# Side-chain swaps in a minibinder against a PemK/MazF toxin

The target was a type II toxin-antitoxin system PemK/MazF family toxin from Actinomycetota.

Target sequence: MRTVVTRGSVYWIDLDKRRPCVVVSSPEVLGVDVWQTHVVPLSSNINRAGLAGNIALEATVTGLSKDAVAVPLGLELIDRGWLVDRTGPLPPALLDAIDDSVRAVLGL

Starting minibinder: METEEERLEREFVESLMDWALIQYRVGERVGRAEEAVENFAEIVRRILARDPELREIAAKFGIRTEEEFVEYFRRWLAERRRLGLN

In silico complex, binder last:
């Protein structure tokens, strides 16, 4: 049974250490029978707030227990089977900010 | 009386302020509130540059530049604090 993965939702990556992320793969990619997805890591190190391209996220908008910072420079491809424990979708405007920073990272 | 279009436009700007406030609050905890809002303003500028409709909406509220975004946020935050909101 394939796990449904939703763009803009917060998940935990359950590999060697659990770490949170936001799925940024397009709906078109997620709709194809592929086993990978692109994610932006969420860091619990809030000293990263205010650094160029990073987006601060309060626990109230992520559903995590602590505040975090999205770090788009850390964009990575992971096995969608590793994504567990979905917590809420991000508000659209915050997802748009993360998307813009991914564009900047990639030179698009 | 506010039309539906005017309400949606106001709600768009309010959402930008709500998310700028998150940047401000988290940044404040690490002594970086101003940098966090300025970083977010730059992100918003790029988003608006790619979306003329949203750019026109922001312009109706006096938000055409990063500096105007930061100034609008400062006034918005001051009013929020005057009303006892966080």
């Amino acid at each position: 049974m394939r796990t449904v993965v939703t763009r803009g939702s917060v998940y935990w990556i359950d590999l060697d250490k659990r770490r949170p992320c936001v799925v940024v793969s397009s709906p078109e990619v997620l709709g194809v029978d592929v086993w990978q997805t692109h994610v932006v890591p969420l860091s619990s190190n809030i000293n990263r707030a205010g650094l160029a391209g990073n987006i601060a996220l309060e626990a109230t908008v992520t559903g995590l227990s602590k505040d975090a910072v999205a770090v788009p420079l850390g964009l990575e491809l992971i096995d969608r089977g590793w994504l567990v424990d979905r917590t809420g979708p991000l508000p659209p405007a915050l997802l748009d900010a993360i998307d813009d920073s991914v564009r900047a990272v990639l030179g698009l | 009386m506010e039309t539906e279009e005017e309400r949606l436009e106001r709600e768009f700007v309010e959402s930008l302020m709500d998310w700028a406030l998150i940047q401000y609050r988290v940044g404040e905890r690490v002594g970086r509130a101003e940098e966090a809002v300025e970083n977010f303003a730059e992100i918003v500028r790029r988003i608006l540059a790619r979306d003329p409709e949203l750019r026109e909406i922001a312009a109706k509220f006096g938000i055409r530049t990063e500096e105007e975004f930061v100034e609008y946020f400062r006034r918005w935050l001051a009013e929020r604090r005057r009303l006892g909101l966080n």

All structures and effects on binding described here were predicted by computer, and none was measured at the bench.

## 1. F40L

F40L, in binder helix 2, was expected to reduce affinity sharply, so the starting design remained the template for further swaps. Phe40 had only grazed the target's Ala97, yet with leucine the binder could not be placed reliably. So light a contact hardly explained the loss; perhaps the ring supported the binder's own fold.

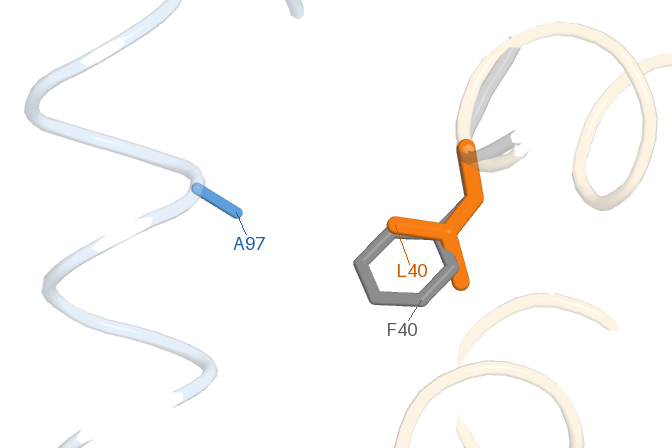
F40L overlaid on the earlier pose near target Ala97, with the old side chain gray, the new one orange and target residues blue. These views use one predicted model apiece and draw its polar contacts as dashes; the discussion ignores those that don't recur across predictions.

## 2. R46Q

The predicted effect of R46Q, also in helix 2, was strongly negative. Arg46 had rested against the target's Asp100 and formed a salt bridge with it. Neutral glutamine cannot make that ion pair, which probably explained why no convincing complex emerged.

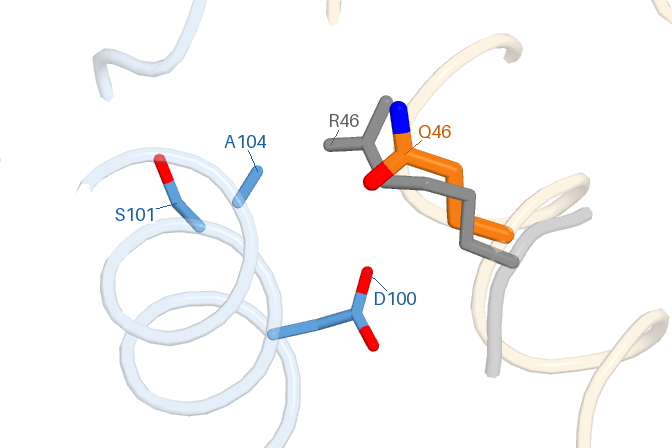
R46Q beside target Asp100, Ser101 and Ala104.

## 3. L16Y

With L16Y in helix 1, the modelled interaction got stronger, and this mutant became the template. Leu16 had made no consistent contact, whereas the longer tyrosine reached the target's Ala93. That packing apparently outweighed two losses: the hydrogen bond from binder Asn39 to the target's Leu51 backbone, and the contact of binder Ile43 with target Gly53.

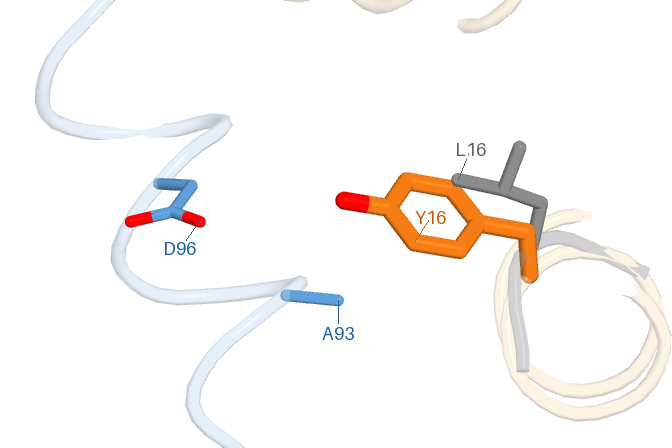
L16Y with target Ala93 and Asp96.

## 4. R25E

R25E, a charge reversal in helix 1, scored far below the template. Arg25 had paired with the target's Glu58, and glutamate put a like charge there instead, presumably repelling it. Binder Ile22 also lost its packing against target Val61, and binder Arg32 its hydrogen bond to the target's Ala49 backbone.

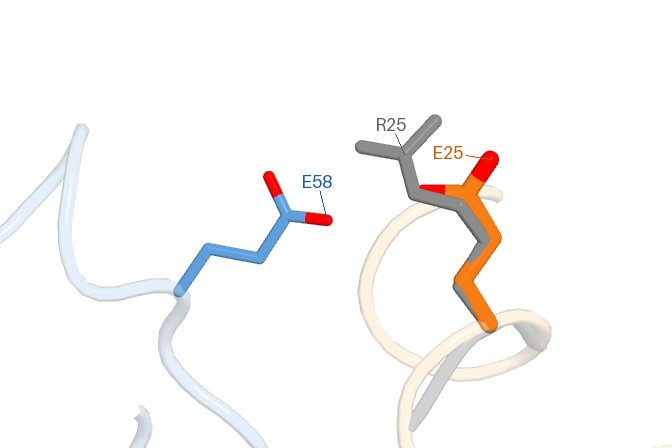
R25E next to target Glu58.

## 5. R29H

One turn further along, R29H was predicted to destabilize the complex severely. Arg29 had both lain against the target's Ile46 and formed a salt bridge with its Asp67. Histidine, shorter and mostly uncharged, seemed ill suited to that double role, and the mutant had no dependable binding mode.

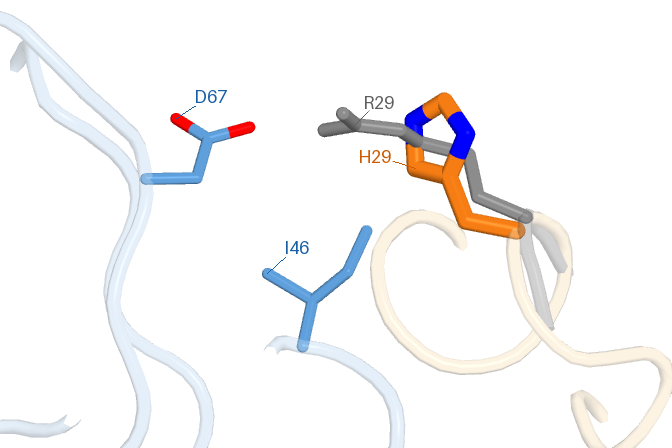
R29H superimposed on the earlier pose, with target Ile46 and Asp67.

## 6. L54K

L54K, in helix 3, was expected to enhance affinity and joined L16Y in the template. Leucine had lacked a steady partner on the target, while lysine formed a salt bridge with the target's Asp96. The gain most likely came from adding an ion pair without giving up any contact.

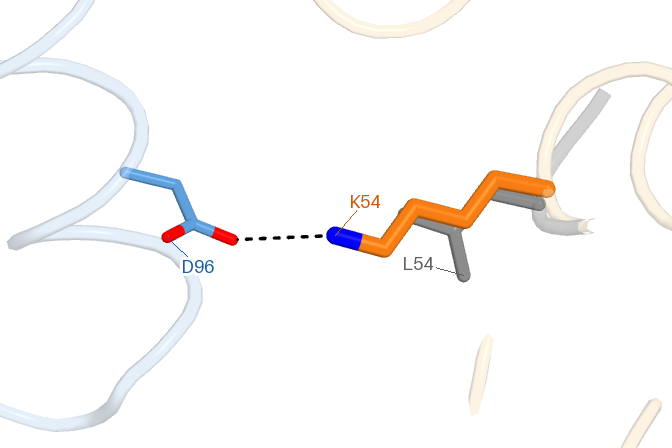
L54K beside target Asp96.

## 7. F40Y

The F40Y mutant scored level with the template and was not kept. Tyrosine brushed the target's Ala97 just as phenylalanine had, although binder Tyr16 lost its packing against target Ala93. Set beside F40L, this suggested that the aromatic ring mattered and an added hydroxyl made little difference.

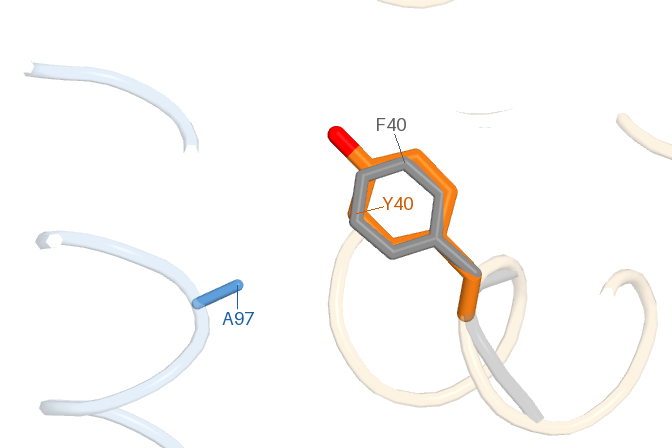
F40Y near target Ala97.

## 8. A36E

The modelled interaction became much weaker with A36E in helix 2. Ala36 had just reached Gly50 in a target loop, and with glutamate the binder's placement became uncertain. There was probably too little room against that loop for a longer, charged side chain.

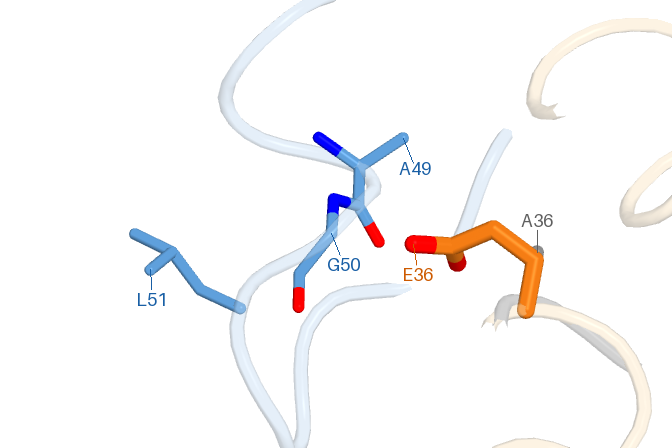
A36E with target Ala49, Gly50 and Leu51.

## 9. R29T

R29T had a negative predicted effect. Threonine lost the salt bridge to the target's Asp67 and only skimmed its Ile46. Like the histidine mutant, this pointed to a need for arginine's reach and charge, though the contacts did not reveal why threonine cost less.

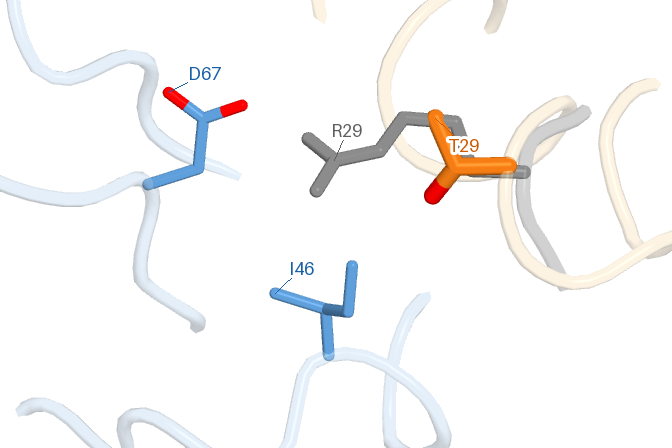
R29T alongside target Ile46 and Asp67.

## 10. R50W

In helix 2, R50W was expected to reduce affinity. Arg50 had formed a salt bridge with the target's Asp100 and leaned on its Arg103, despite their like charges. Tryptophan engaged neither consistently, so any relief from repulsion apparently failed to repay the lost contacts.

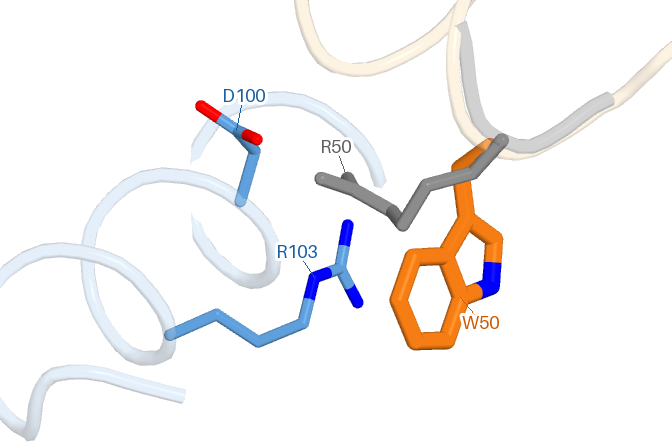
R50W with target Asp100 and Arg103.

## 11. W19Y

W19Y, in helix 1, left predicted affinity essentially unchanged, and the template stood. Trp19 had covered the target's Val61, Pro91, Ala93 and Leu94, and tyrosine kept all but Val61. One aromatic ring seemed to serve about as well as the other on this nonpolar patch.

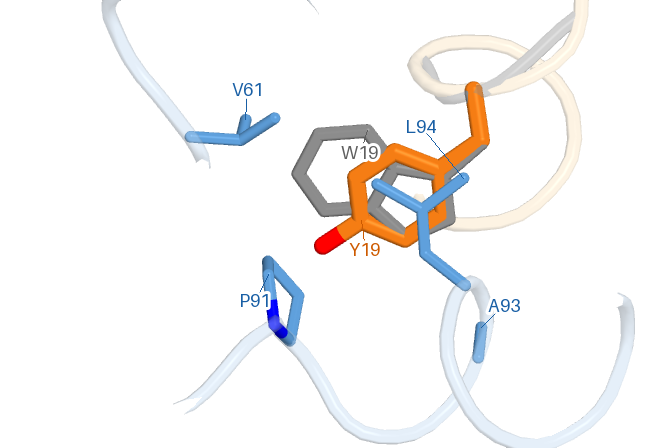
W19Y among target Val61, Pro91, Ala93 and Leu94.

## 12. I43L

I43L, in helix 2, was predicted to destabilize the complex greatly. Ile43 had sat against the target's Ile55, Ala97 and Asp100, and leucine traded Ala97 for Ser101. Binder Asn39 also lost its hydrogen bonds to the target backbone at Gly53 and Asn54. Moving the branch of this nonpolar side chain may have spoiled the fit near Ala97.

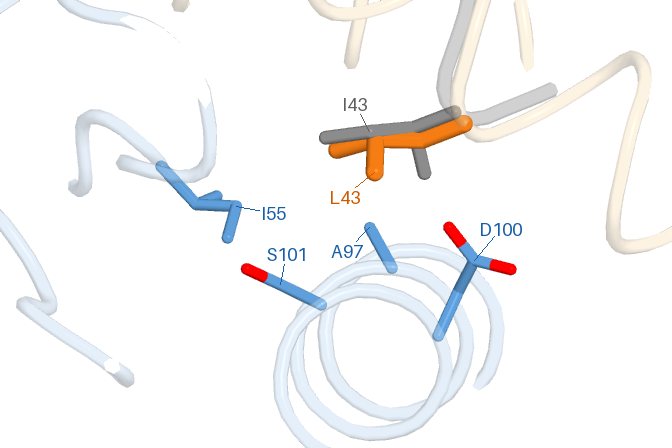
I43L with target Ile55, Ala97, Asp100 and Ser101.

## 13. N39V

The predicted effect of N39V, in helix 2, was neutral, and the swap was not carried forward. Asn39 had touched the target's Ala52 and hydrogen-bonded to its backbone at Gly53 and Asn54. Valine instead nestled against Gly50, Ala52 and Gly53 of the same loop. Either that packing compensated or the hydrogen bonds were worth little.

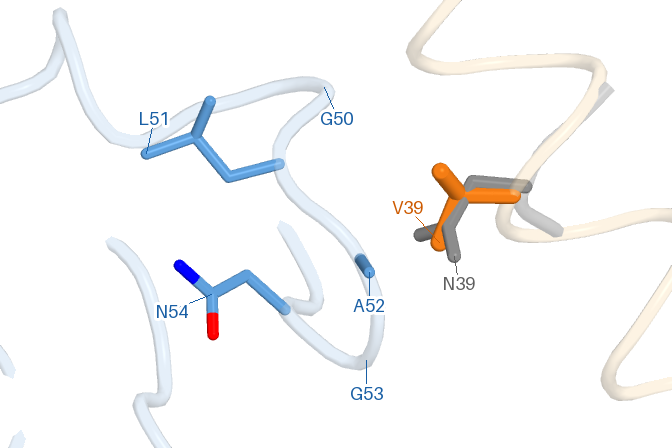
N39V beside target residues Gly50 to Asn54.

## 14. W19A

W19A scored far above the template and was adopted alongside L16Y and L54K. Of tryptophan's target partners, Val61, Pro91, Ala93 and Leu94, alanine retained only Leu94. However, binder Tyr16 gained a hydrogen bond to target Asp96, and binder Phe40 now packed against target Ala97. Since tyrosine at position 19 had made no difference, either bulky ring may have kept the binder from settling against this target helix.

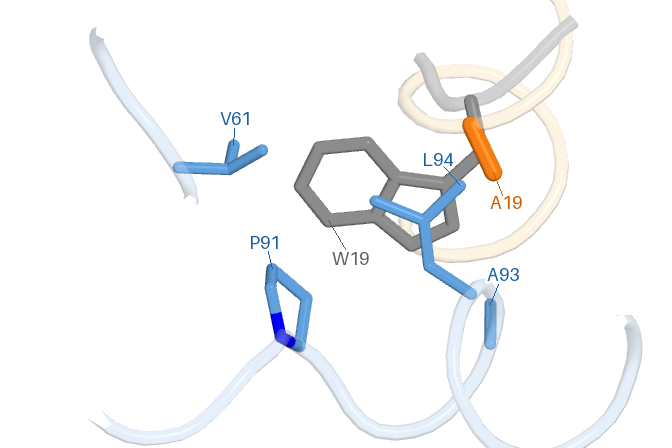
W19A among target Val61, Pro91, Ala93 and Leu94.

## 15. N39Q

With N39Q, the modelled interaction stayed about as strong, leaving the template in place. Glutamine preserved the hydrogen bonds to the target's Gly53 and Asn54 backbone but no longer rested on its Ala52, while binder Arg32 picked up target Leu51. The loop seemed to accept the longer amide without benefit.

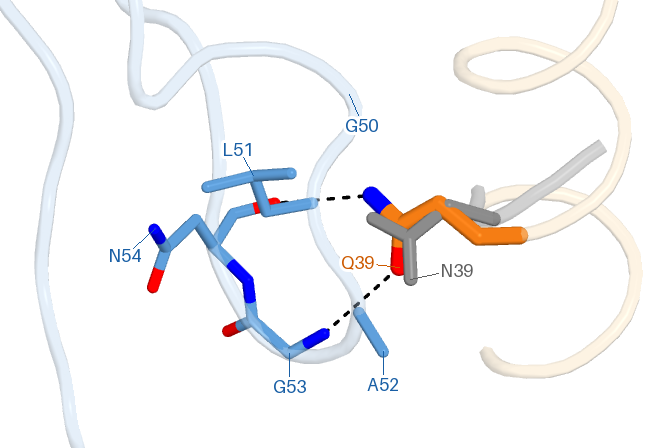
N39Q with target residues Gly50 to Asn54.

## 16. N39M

N39M was expected neither to enhance nor to reduce affinity, so asparagine stayed. Methionine gave up the backbone hydrogen bonds and made only glancing contact with target Leu51 through Asn54. Binder Arg32 gained packing against target Leu51, and binder Ile43 lost it against target Ile55. The hydrogen bonds from position 39 thus looked dispensable.

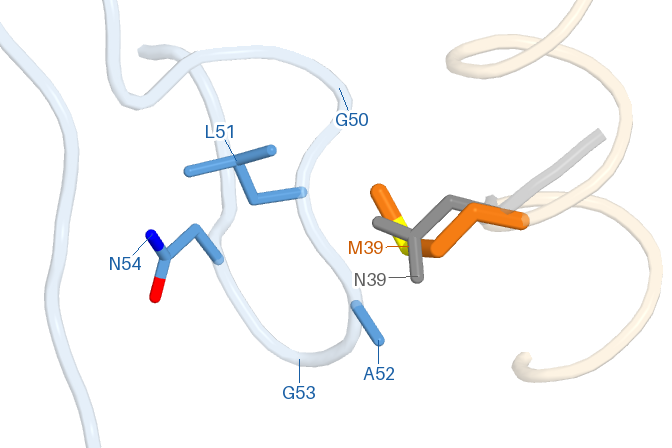
N39M near target residues Gly50 to Asn54.

## 17. I43N

The I43N mutant scored on a par with the template and was set aside. Asparagine lost the packing against target Ile55 and Asp100, but kept Ala97 and hydrogen-bonded to Asp100 and Ser101. Binder Asn39 switched its hydrogen bonding from the target's Gly53 and Asn54 backbone to that of Gly50, while binder Val30 and Arg32 gained contact with target Ala49 and Gly50, respectively. Keeping Ala97 and adding polar bonds may explain why asparagine was tolerated where leucine was not.

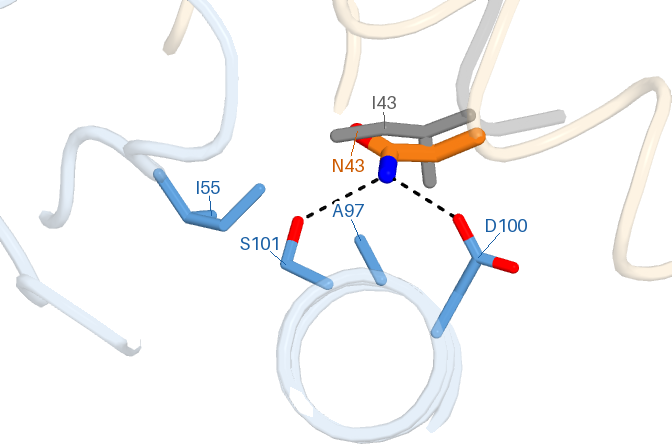
I43N with target Ile55, Ala97, Asp100 and Ser101.

## 18. I47K

I47K, in helix 2, weakened the modelled interaction. Ile47 had packed against the target's Asp96 and Asp100. Lysine exchanged that packing for a salt bridge to Asp96, but binder Lys54 lost its own bridge to the same residue. The lysines appeared to compete, so packing was sacrificed with no net gain in charge pairing.

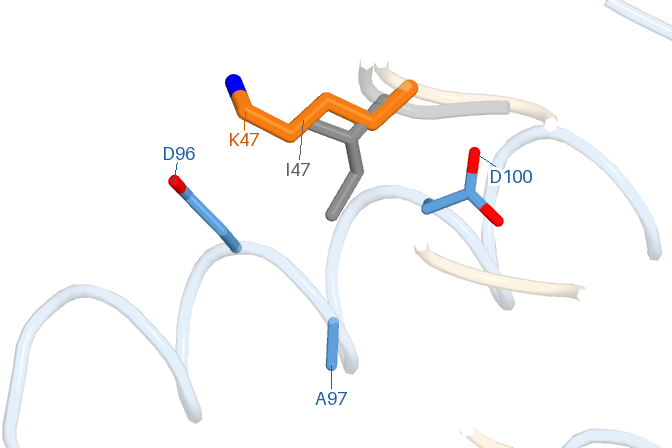
I47K beside target Asp96, Ala97 and Asp100.

## What the predictions favored

The best design carried L16Y/W19A/L54K and scored far above the start, with a confidently predicted interface.

Final sequence: METEEERLEREFVESYMDAALIQYRVGERVGRAEEAVENFAEIVRRILARDPEKREIAAKFGIRTEEEFVEYFRRWLAERRRLGLN

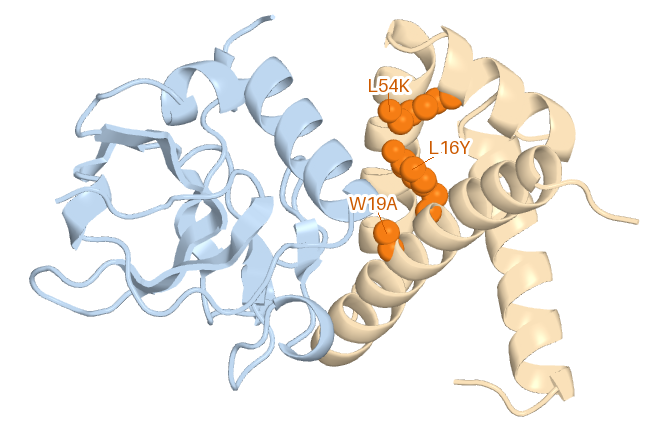
The whole final complex, with the target pale blue, the binder pale orange and side chains that differ from the start as orange spheres.

Above all, the predictions favored long, positive side chains facing the target's acidic residues: binder Arg25 at Glu58, Arg29 at Asp67, Arg46 and Arg50 at Asp100, and Lys54 at Asp96. Along the target helix bearing Ala93 to Ala97, they preferred tyrosine at binder position 16, a small alanine at 19, an aromatic ring at 40, isoleucine or asparagine at 43, and isoleucine at 47. Position 39 tolerated every swap tried. Binder Ile22, Gln23, Val26, Val30 and Arg32 supplied further packing and hydrogen bonds to the target backbone, but were never varied.

The models argued against replacing the salt-bridging arginines, and against leucine at 40 or 43, glutamate at 36, a bulky ring at 19, or a lysine at 47 sharing the target's Asp96 with Lys54.